Side-chain edits in an antibody Fv directed at arsenate reductase

The target is arsenate reductase from Actinomycetota.

Target sequence: MDYVAVNYRKEPPDEATLRDILGKLEDEPTALVRRDALFKKLELTDADVSTVDQIVETILANKMIMQRPVVVVGDTAIIGRPKERIRELLGG

Starting Fv, numbered sequentially along each chain: VH: QVQLVQSGAEVKKPGASVKVSCKASGYTFSRRIVNWMRQAPGQGLEWMGWISVLFDSPTYADKFQGRVTFTLDTSISTAYMELSRLRSDDTAVYYCARRGGSEDGGVRGRMIWGQGTLVTVSS VL: DVVMTQSPLSLPVTLGQPASISCRSSQSLLIFDGISILHWYLQKPGQSPQLLIYLASNRASGVPDRFSGSGSGTDFTLKISRVEAEDVGVYYCMQYLHNPFTFGQGTKLEIK

The predicted pose of the binder on its target:
Amino acid sequence: MDYVAVNYRKEPPDEATLRDILGKLEDEPTALVRRDALFKKLELTDADVSTVDQIVETILANKMIMQRPVVVVGDTAIIGRPKERIRELLGG
Amino acid sequence: QVQLVQSGAEVKKPGASVKVSCKASGYTFSRRIVNWMRQAPGQGLEWMGWISVLFDSPTYADKFQGRVTFTLDTSISTAYMELSRLRSDDTAVYYCARRGGSEDGGVRGRMIWGQGTLVTVSS
Amino acid sequence: DVVMTQSPLSLPVTLGQPASISCRSSQSLLIFDGISILHWYLQKPGQSPQLLIYLASNRASGVPDRFSGSGSGTDFTLKISRVEAEDVGVYYCMQYLHNPFTFGQGTKLEIK
């Protein structure tokens, strides 16, 4: 199945889609996990979300911890506001 | 320096297979998807598909589904494209390519291409 | 598949004169926030393709300002304000939104 531009604002993706996003992410994979109050409440450290498997497991268990929005365009996945981020990441 | 270095030119007979290699250097191989494209003589560019290096997960353009296979050898940072049951109209220059990212400085946002591999299919 | 149609396919130009290449997509390339996923490449003789314009209107790093892109959705234009000898090659538009990703047929720019 091929991805077109997709905006994940409300409903988190399933595991297969999440792994596809991680393979395309412009930022390091761990950037997909929010470092917010939930991260602290779960007593997570950066070491707990350093590998792709750890990141996937953490997000699937705690869907609110995933960064949003996430925009997938072609071979690239972008966290944040798509217009400014797409221009920034594609043009330098 | 980011580089994609491809294997040399090949001459094949119809019905054979060809396997083109694409060795990556200058970045963490798993960070970027590897695309495969081709260009027949006097024709435009044609996207064949890509492979997620991180997950060893290929996606093929419908036209090539069933004839092309993308593989990896991550121990030597190399991607491979194998095209089977070759026909004369498969004669083309084959390219691997990936998008430049933040790790690439001044080439960010550009497709970084291998030098191309000429495959000639002659009957 | 999304068909990308370029016009003209052959473009002989006198040095120093403007050039214009159109590209039409059979499907909209527009996503949210007014962004069109359309890129322009130049393939100089004997070289790999190089990106000129990304997202319809943004020049890639190192591309001279005599190159400009415009358009949205389905209709796009690449302009060269003053053609130089180094601009010789084949220009492609490419859509990178719909699988399979597809290219225009190419516009061969030559100095006449």

All structures and binding outcomes here are computed predictions, untested by experiment.

1. The first mutant changes light-chain Leu55, which lies against target Ile86, Arg87 and Leu90, to Trp. It is predicted to bind more weakly than the starting design, which remains the baseline. No reliable pose emerges, and the indole may be too bulky to fit beside this target helix.

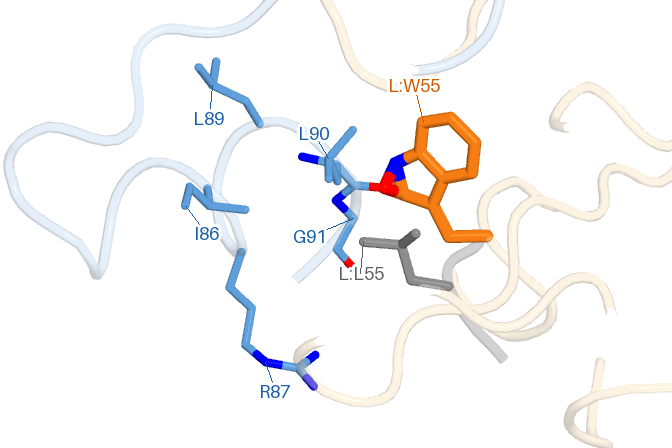
Light-chain Leu55 (gray) to Trp (orange), with target Ile86, Arg87 and Leu90 among the residues in blue. In every panel, a dashed line is a polar contact in that particular model; the text follows the consensus of the predictions, so the two can differ.

2. Light-chain Tyr54 to Ile replaces a framework residue that touches target Leu90 and Gly91 and hydrogen-bonds to the latter's backbone. Predicted binding is essentially unchanged, and the baseline stands. Isoleucine keeps only the packing against Gly91, so the hydrogen bond seems dispensable, or is offset by contacts gained elsewhere.

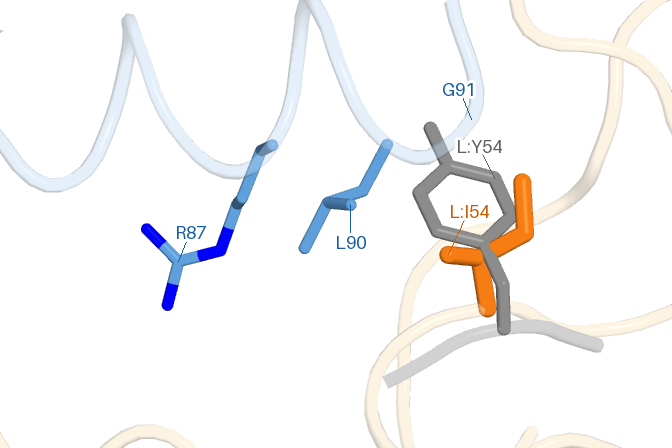
Light-chain Tyr54 to Ile, beside target Arg87, Leu90 and Gly91.

3. Heavy-chain Ile33, resting on target Lys24 and Asp75, becomes Lys. The modelled interface deteriorates sharply, and the edit is dropped. The Fv cannot be placed with confidence. Although lysine could pair with the aspartate, it may be repelled by the target lysine or fit poorly where a compact, branched residue sat.

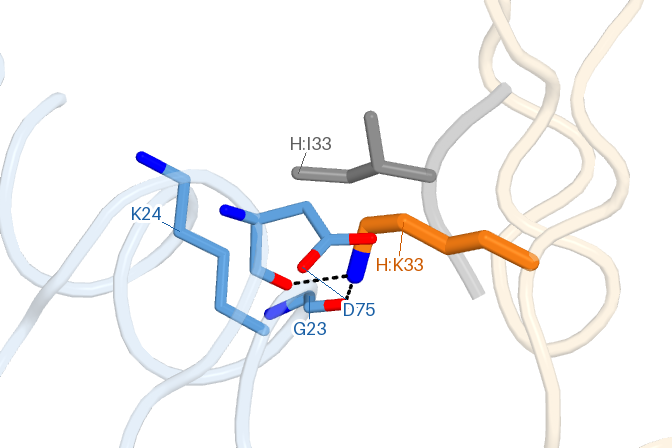
Heavy-chain Ile33 to Lys, with target Gly23, Lys24 and Asp75.

4. Light-chain Leu55 to Val shortens the side chain that meets target Ile86, Arg87 and Leu90. This mutant is a far better predicted binder and becomes the baseline. Valine only grazes Leu90, while heavy-chain Arg108 gains a salt bridge to target Glu26 and heavy-chain Glu103 no longer sits near that like charge. Both shifts also occur in mutant 2 without benefit, so the contacts do not readily explain the gain.

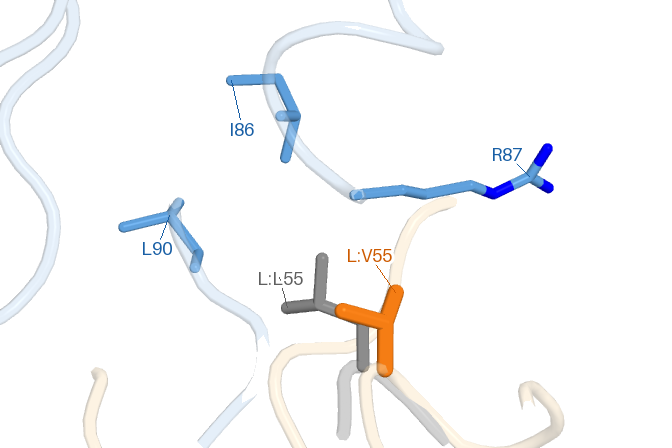
Light-chain Leu55 to Val, facing target Ile86, Arg87 and Leu90.

5. Heavy-chain Ile33 to Pro is paired with light-chain Asp33 to Ile. The original isoleucine touches target Lys24 and Asp75, and the light-chain aspartate makes a backbone hydrogen bond with target Lys83. The mutant is predicted to bind much more weakly and is discarded. It yields no dependable pose; proline could distort its loop, but neither edit is isolated.

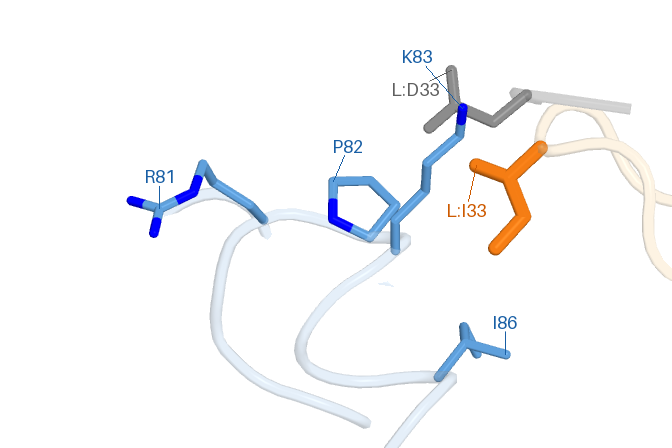
Light-chain Asp33 to Ile, near target Arg81, Pro82, Lys83 and Ile86.

6. Three light-chain edits come together: Val55 to Leu, Tyr96 to Asn and His98 to Tyr. Tyr96 lies on target Gly74 and Asp75, hydrogen-bonding to the latter, while the valine and histidine brush target Leu90 and Asp2, respectively. The modelled interface deteriorates greatly, and the baseline is kept. Leu55 reaches target Ile86, Tyr98 remains marginal, and Asn96 makes only a main-chain hydrogen bond with Gly74. Heavy-chain Arg99 also loses its salt bridge to Asp75, so depriving that carboxylate of partners is a plausible cause.

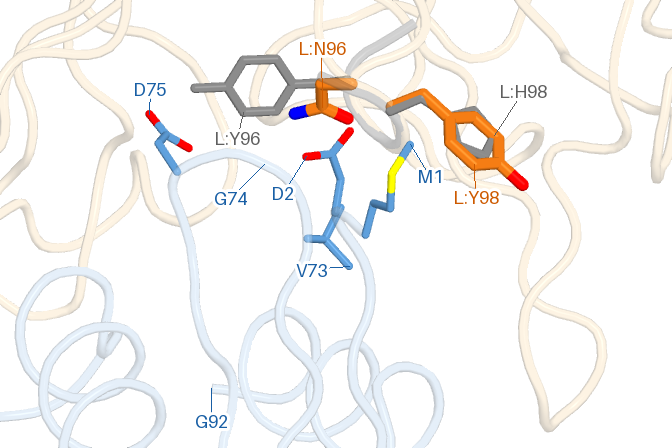
Light-chain Tyr96 to Asn and His98 to Tyr, with target Asp2, Gly74 and Asp75.

7. Heavy-chain Leu54 to Lys and Arg110 to Val accompany light-chain Tyr96 to Asn. On the target, the leucine contacts Leu22, Gly23 and Val52, the arginine skims Gly91, and the tyrosine engages Gly74 and Asp75. This far poorer predicted binder is set aside. Its pose is uncertain, but a charge in a nonpolar patch and the loss of the tyrosine could both contribute.

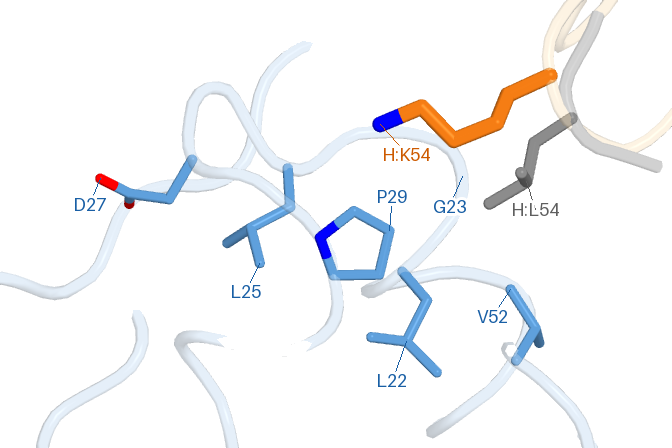
Heavy-chain Leu54 to Lys, among target Leu22, Gly23 and Val52.

8. Light-chain His39 to Trp and Phe101 to Trp enlarge rings that touch target Gly92 and Gly74, respectively. The mutant is predicted to bind more tightly, and both edits enter the baseline. Trp39 lies against target Leu90 and hydrogen-bonds to its backbone, while Trp101 spans target Gly74 and Asp75. The broader rings probably cover these loops better, though their separate contributions are unknown.

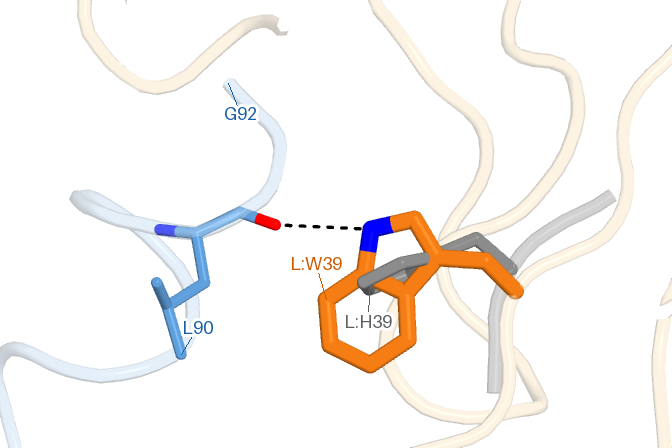
Light-chain His39 to Trp, beside target Leu90 and Gly92.

9. Light-chain Val55, now touching target Arg87, is changed to Leu. The modelled interface is about as good as before, so the baseline keeps valine. Leucine makes the same contact, and the advantage of valine in mutant 4 appears to depend on the surrounding residues.

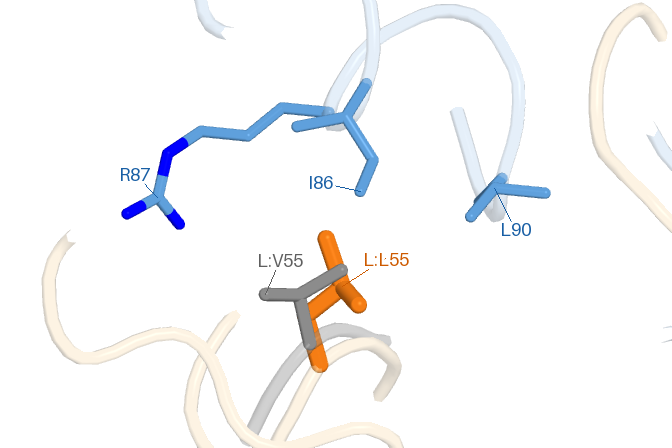
Light-chain Val55 to Leu, with target Ile86, Arg87 and Leu90.

10. Heavy-chain Ser52 to Thr joins light-chain Ile31 to Tyr and Ile37 to Met. The serine scarcely reaches target Gly23, and the isoleucines contact target Tyr3 and Val73, respectively. Predicted binding is much weaker, and no edit is retained. Thr52 meets Gly23, Tyr31 spreads over target Ala5, Val71, Val73 and Ile86, and Met37 shifts to target Leu90. This added packing leaves the decline unexplained, although heavy-chain Arg31 and Phe55 lose some contacts.

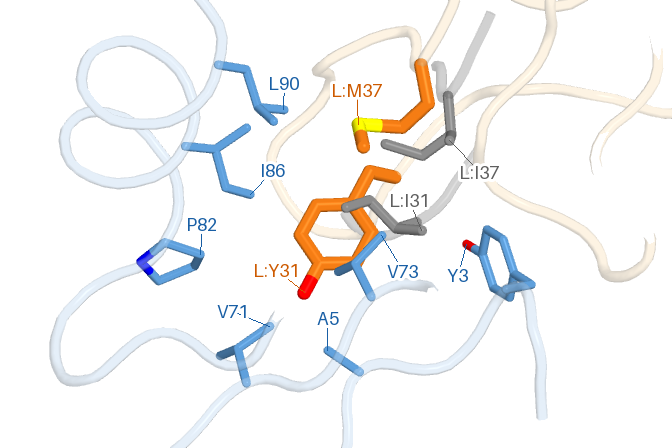
Light-chain Ile31 to Tyr and Ile37 to Met, with target Tyr3, Val71, Val73, Ile86 and Leu90.

11. Heavy-chain Arg99 to Ala and Arg108 to Asn are combined with light-chain Asn99 to Lys. The arginines form salt bridges with target Asp75 and Glu26, respectively, and the light-chain asparagine has a backbone hydrogen bond with target Asp2. The modelled interface deteriorates severely, leaving the baseline in place. No trustworthy pose results; removing two salt bridges is a likely, though unproven, cause.

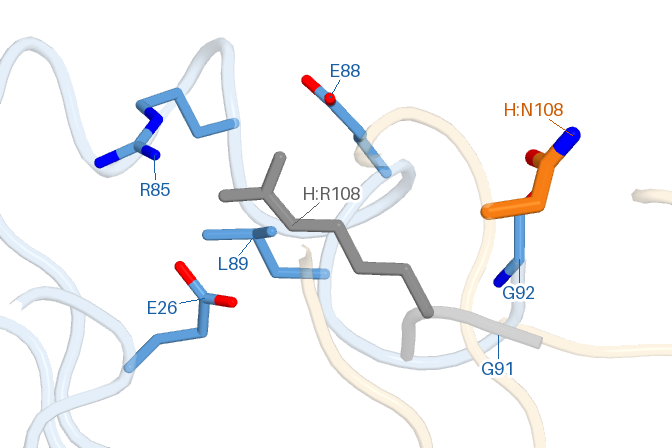
Heavy-chain Arg108 to Asn, overlaid on the baseline pose near target Glu26, Arg85, Glu88 and Leu89.

12. The heavy-chain edits Asn35 to Arg and Phe55 to Tyr are made together. The asparagine hydrogen-bonds to target Asp75, and the phenylalanine nestles against target Arg19, Leu22, Gly23 and Val52. The mutant is a much poorer predicted binder and is not kept. Its placement is unresolved, but arginine may crowd a short polar contact, or the hydroxyl may suit the largely nonpolar patch badly.

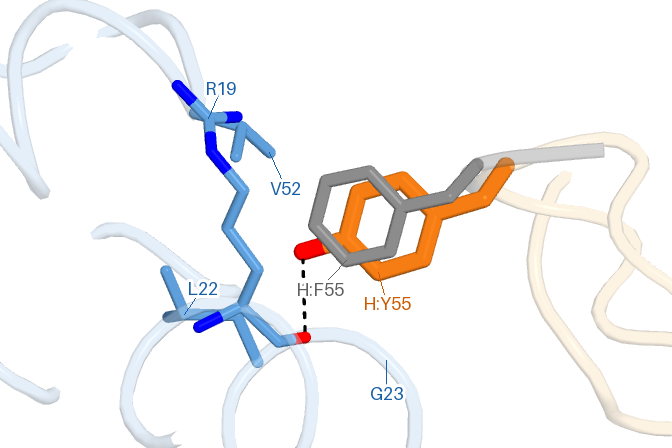
Heavy-chain Phe55 to Tyr, against target Arg19, Leu22, Gly23 and Val52.

13. Heavy-chain Ile33 to Met alters the residue lying on target Lys24 and Asp75. The mutant is predicted to bind far more weakly, so isoleucine stays. Methionine touches the same pair, but light-chain Trp39 loses its hydrogen bond to target Leu90. As with lysine, a long, unbranched side chain may fit poorly, suggesting that hydrophobicity alone is insufficient here.

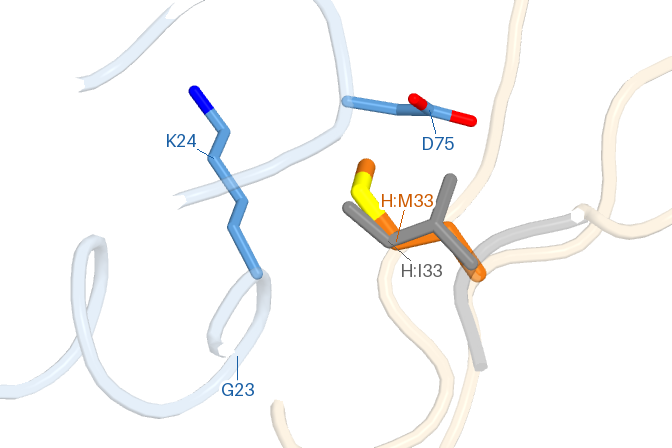
Heavy-chain Ile33 to Met, with target Gly23, Lys24 and Asp75.

14. This mutant carries light-chain Trp39 to His, Val55 to Leu and Asn58 to Asp. The tryptophan touches and hydrogen-bonds to target Leu90, while the valine contacts target Arg87, which the asparagine only just reaches. The modelled interface improves, and all three edits pass into the baseline. His39 meets target Gly92, Leu55 rests on Arg87, and Asp58 forms a salt bridge with that arginine. The new charge pair is the likeliest reason, although it is not tested alone.

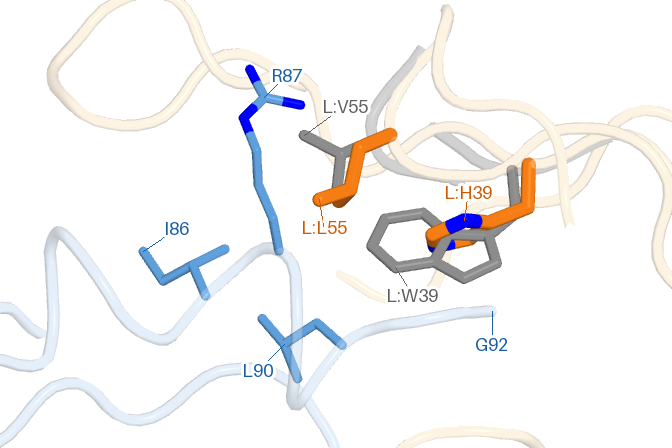
Light-chain Trp39 to His and Val55 to Leu, near target Ile86, Arg87, Leu90 and Gly92.

15. Heavy-chain Arg110 to Leu and light-chain His98 to Asn replace residues touching target Gly91 and Asp2, respectively. The result is a far poorer predicted binder, and the baseline holds. No convincing pose is obtained, and these modest contacts do not by themselves explain so large a loss.

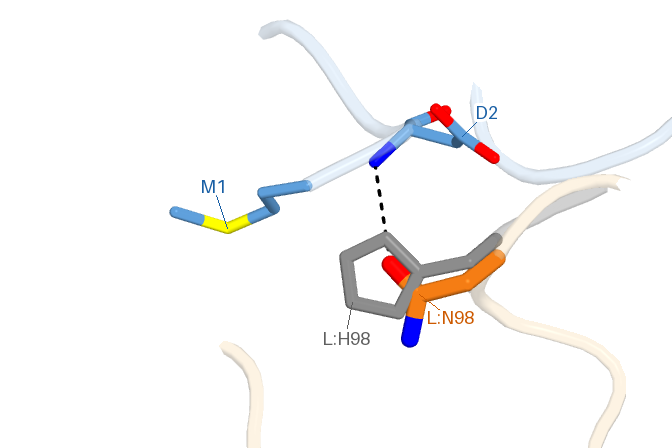
Light-chain His98 to Asn, beside target Met1 and Asp2.

Mutant 14 is the best design overall. It is predicted to bind far more tightly than the start, from which it differs only by light-chain Asn58 to Asp and Phe101 to Trp.

Final Fv: VH: QVQLVQSGAEVKKPGASVKVSCKASGYTFSRRIVNWMRQAPGQGLEWMGWISVLFDSPTYADKFQGRVTFTLDTSISTAYMELSRLRSDDTAVYYCARRGGSEDGGVRGRMIWGQGTLVTVSS VL: DVVMTQSPLSLPVTLGQPASISCRSSQSLLIFDGISILHWYLQKPGQSPQLLIYLASDRASGVPDRFSGSGSGTDFTLKISRVEAEDVGVYYCMQYLHNPWTFGQGTKLEIK

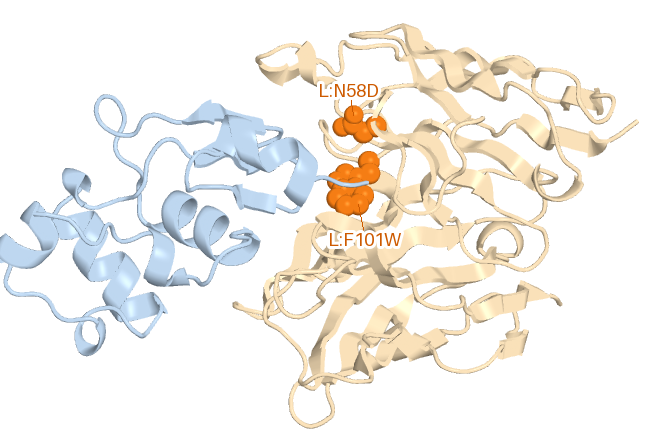
The final complex, with the target pale blue, the Fv pale orange and side chains differing from the start as orange spheres.

The predictions favor a binder that supplies partners for the target's acidic loops. Heavy-chain Arg31, Arg32 and Arg108 pair with the target stretch from Glu26 to Glu28, while heavy-chain Arg99 and Asn35 hold target Asp75, with the aromatic light-chain Tyr96 and Trp101 along the same loop. Nonpolar heavy-chain Leu54 and Phe55 suit the patch at target Leu22, Gly23 and Val52, and an acidic residue at light-chain position 58 complements target Arg87. These preferences are inferred from modelled contacts and combined edits.

Single edits give clearer guidance. The predictions favor isoleucine over lysine or methionine at heavy-chain position 33, and valine or leucine over tryptophan at light-chain position 55, whereas light-chain position 54 tolerates isoleucine. More tentatively, they argue against stripping partners from target Asp75 and Glu26 or placing polar groups on the nonpolar patch.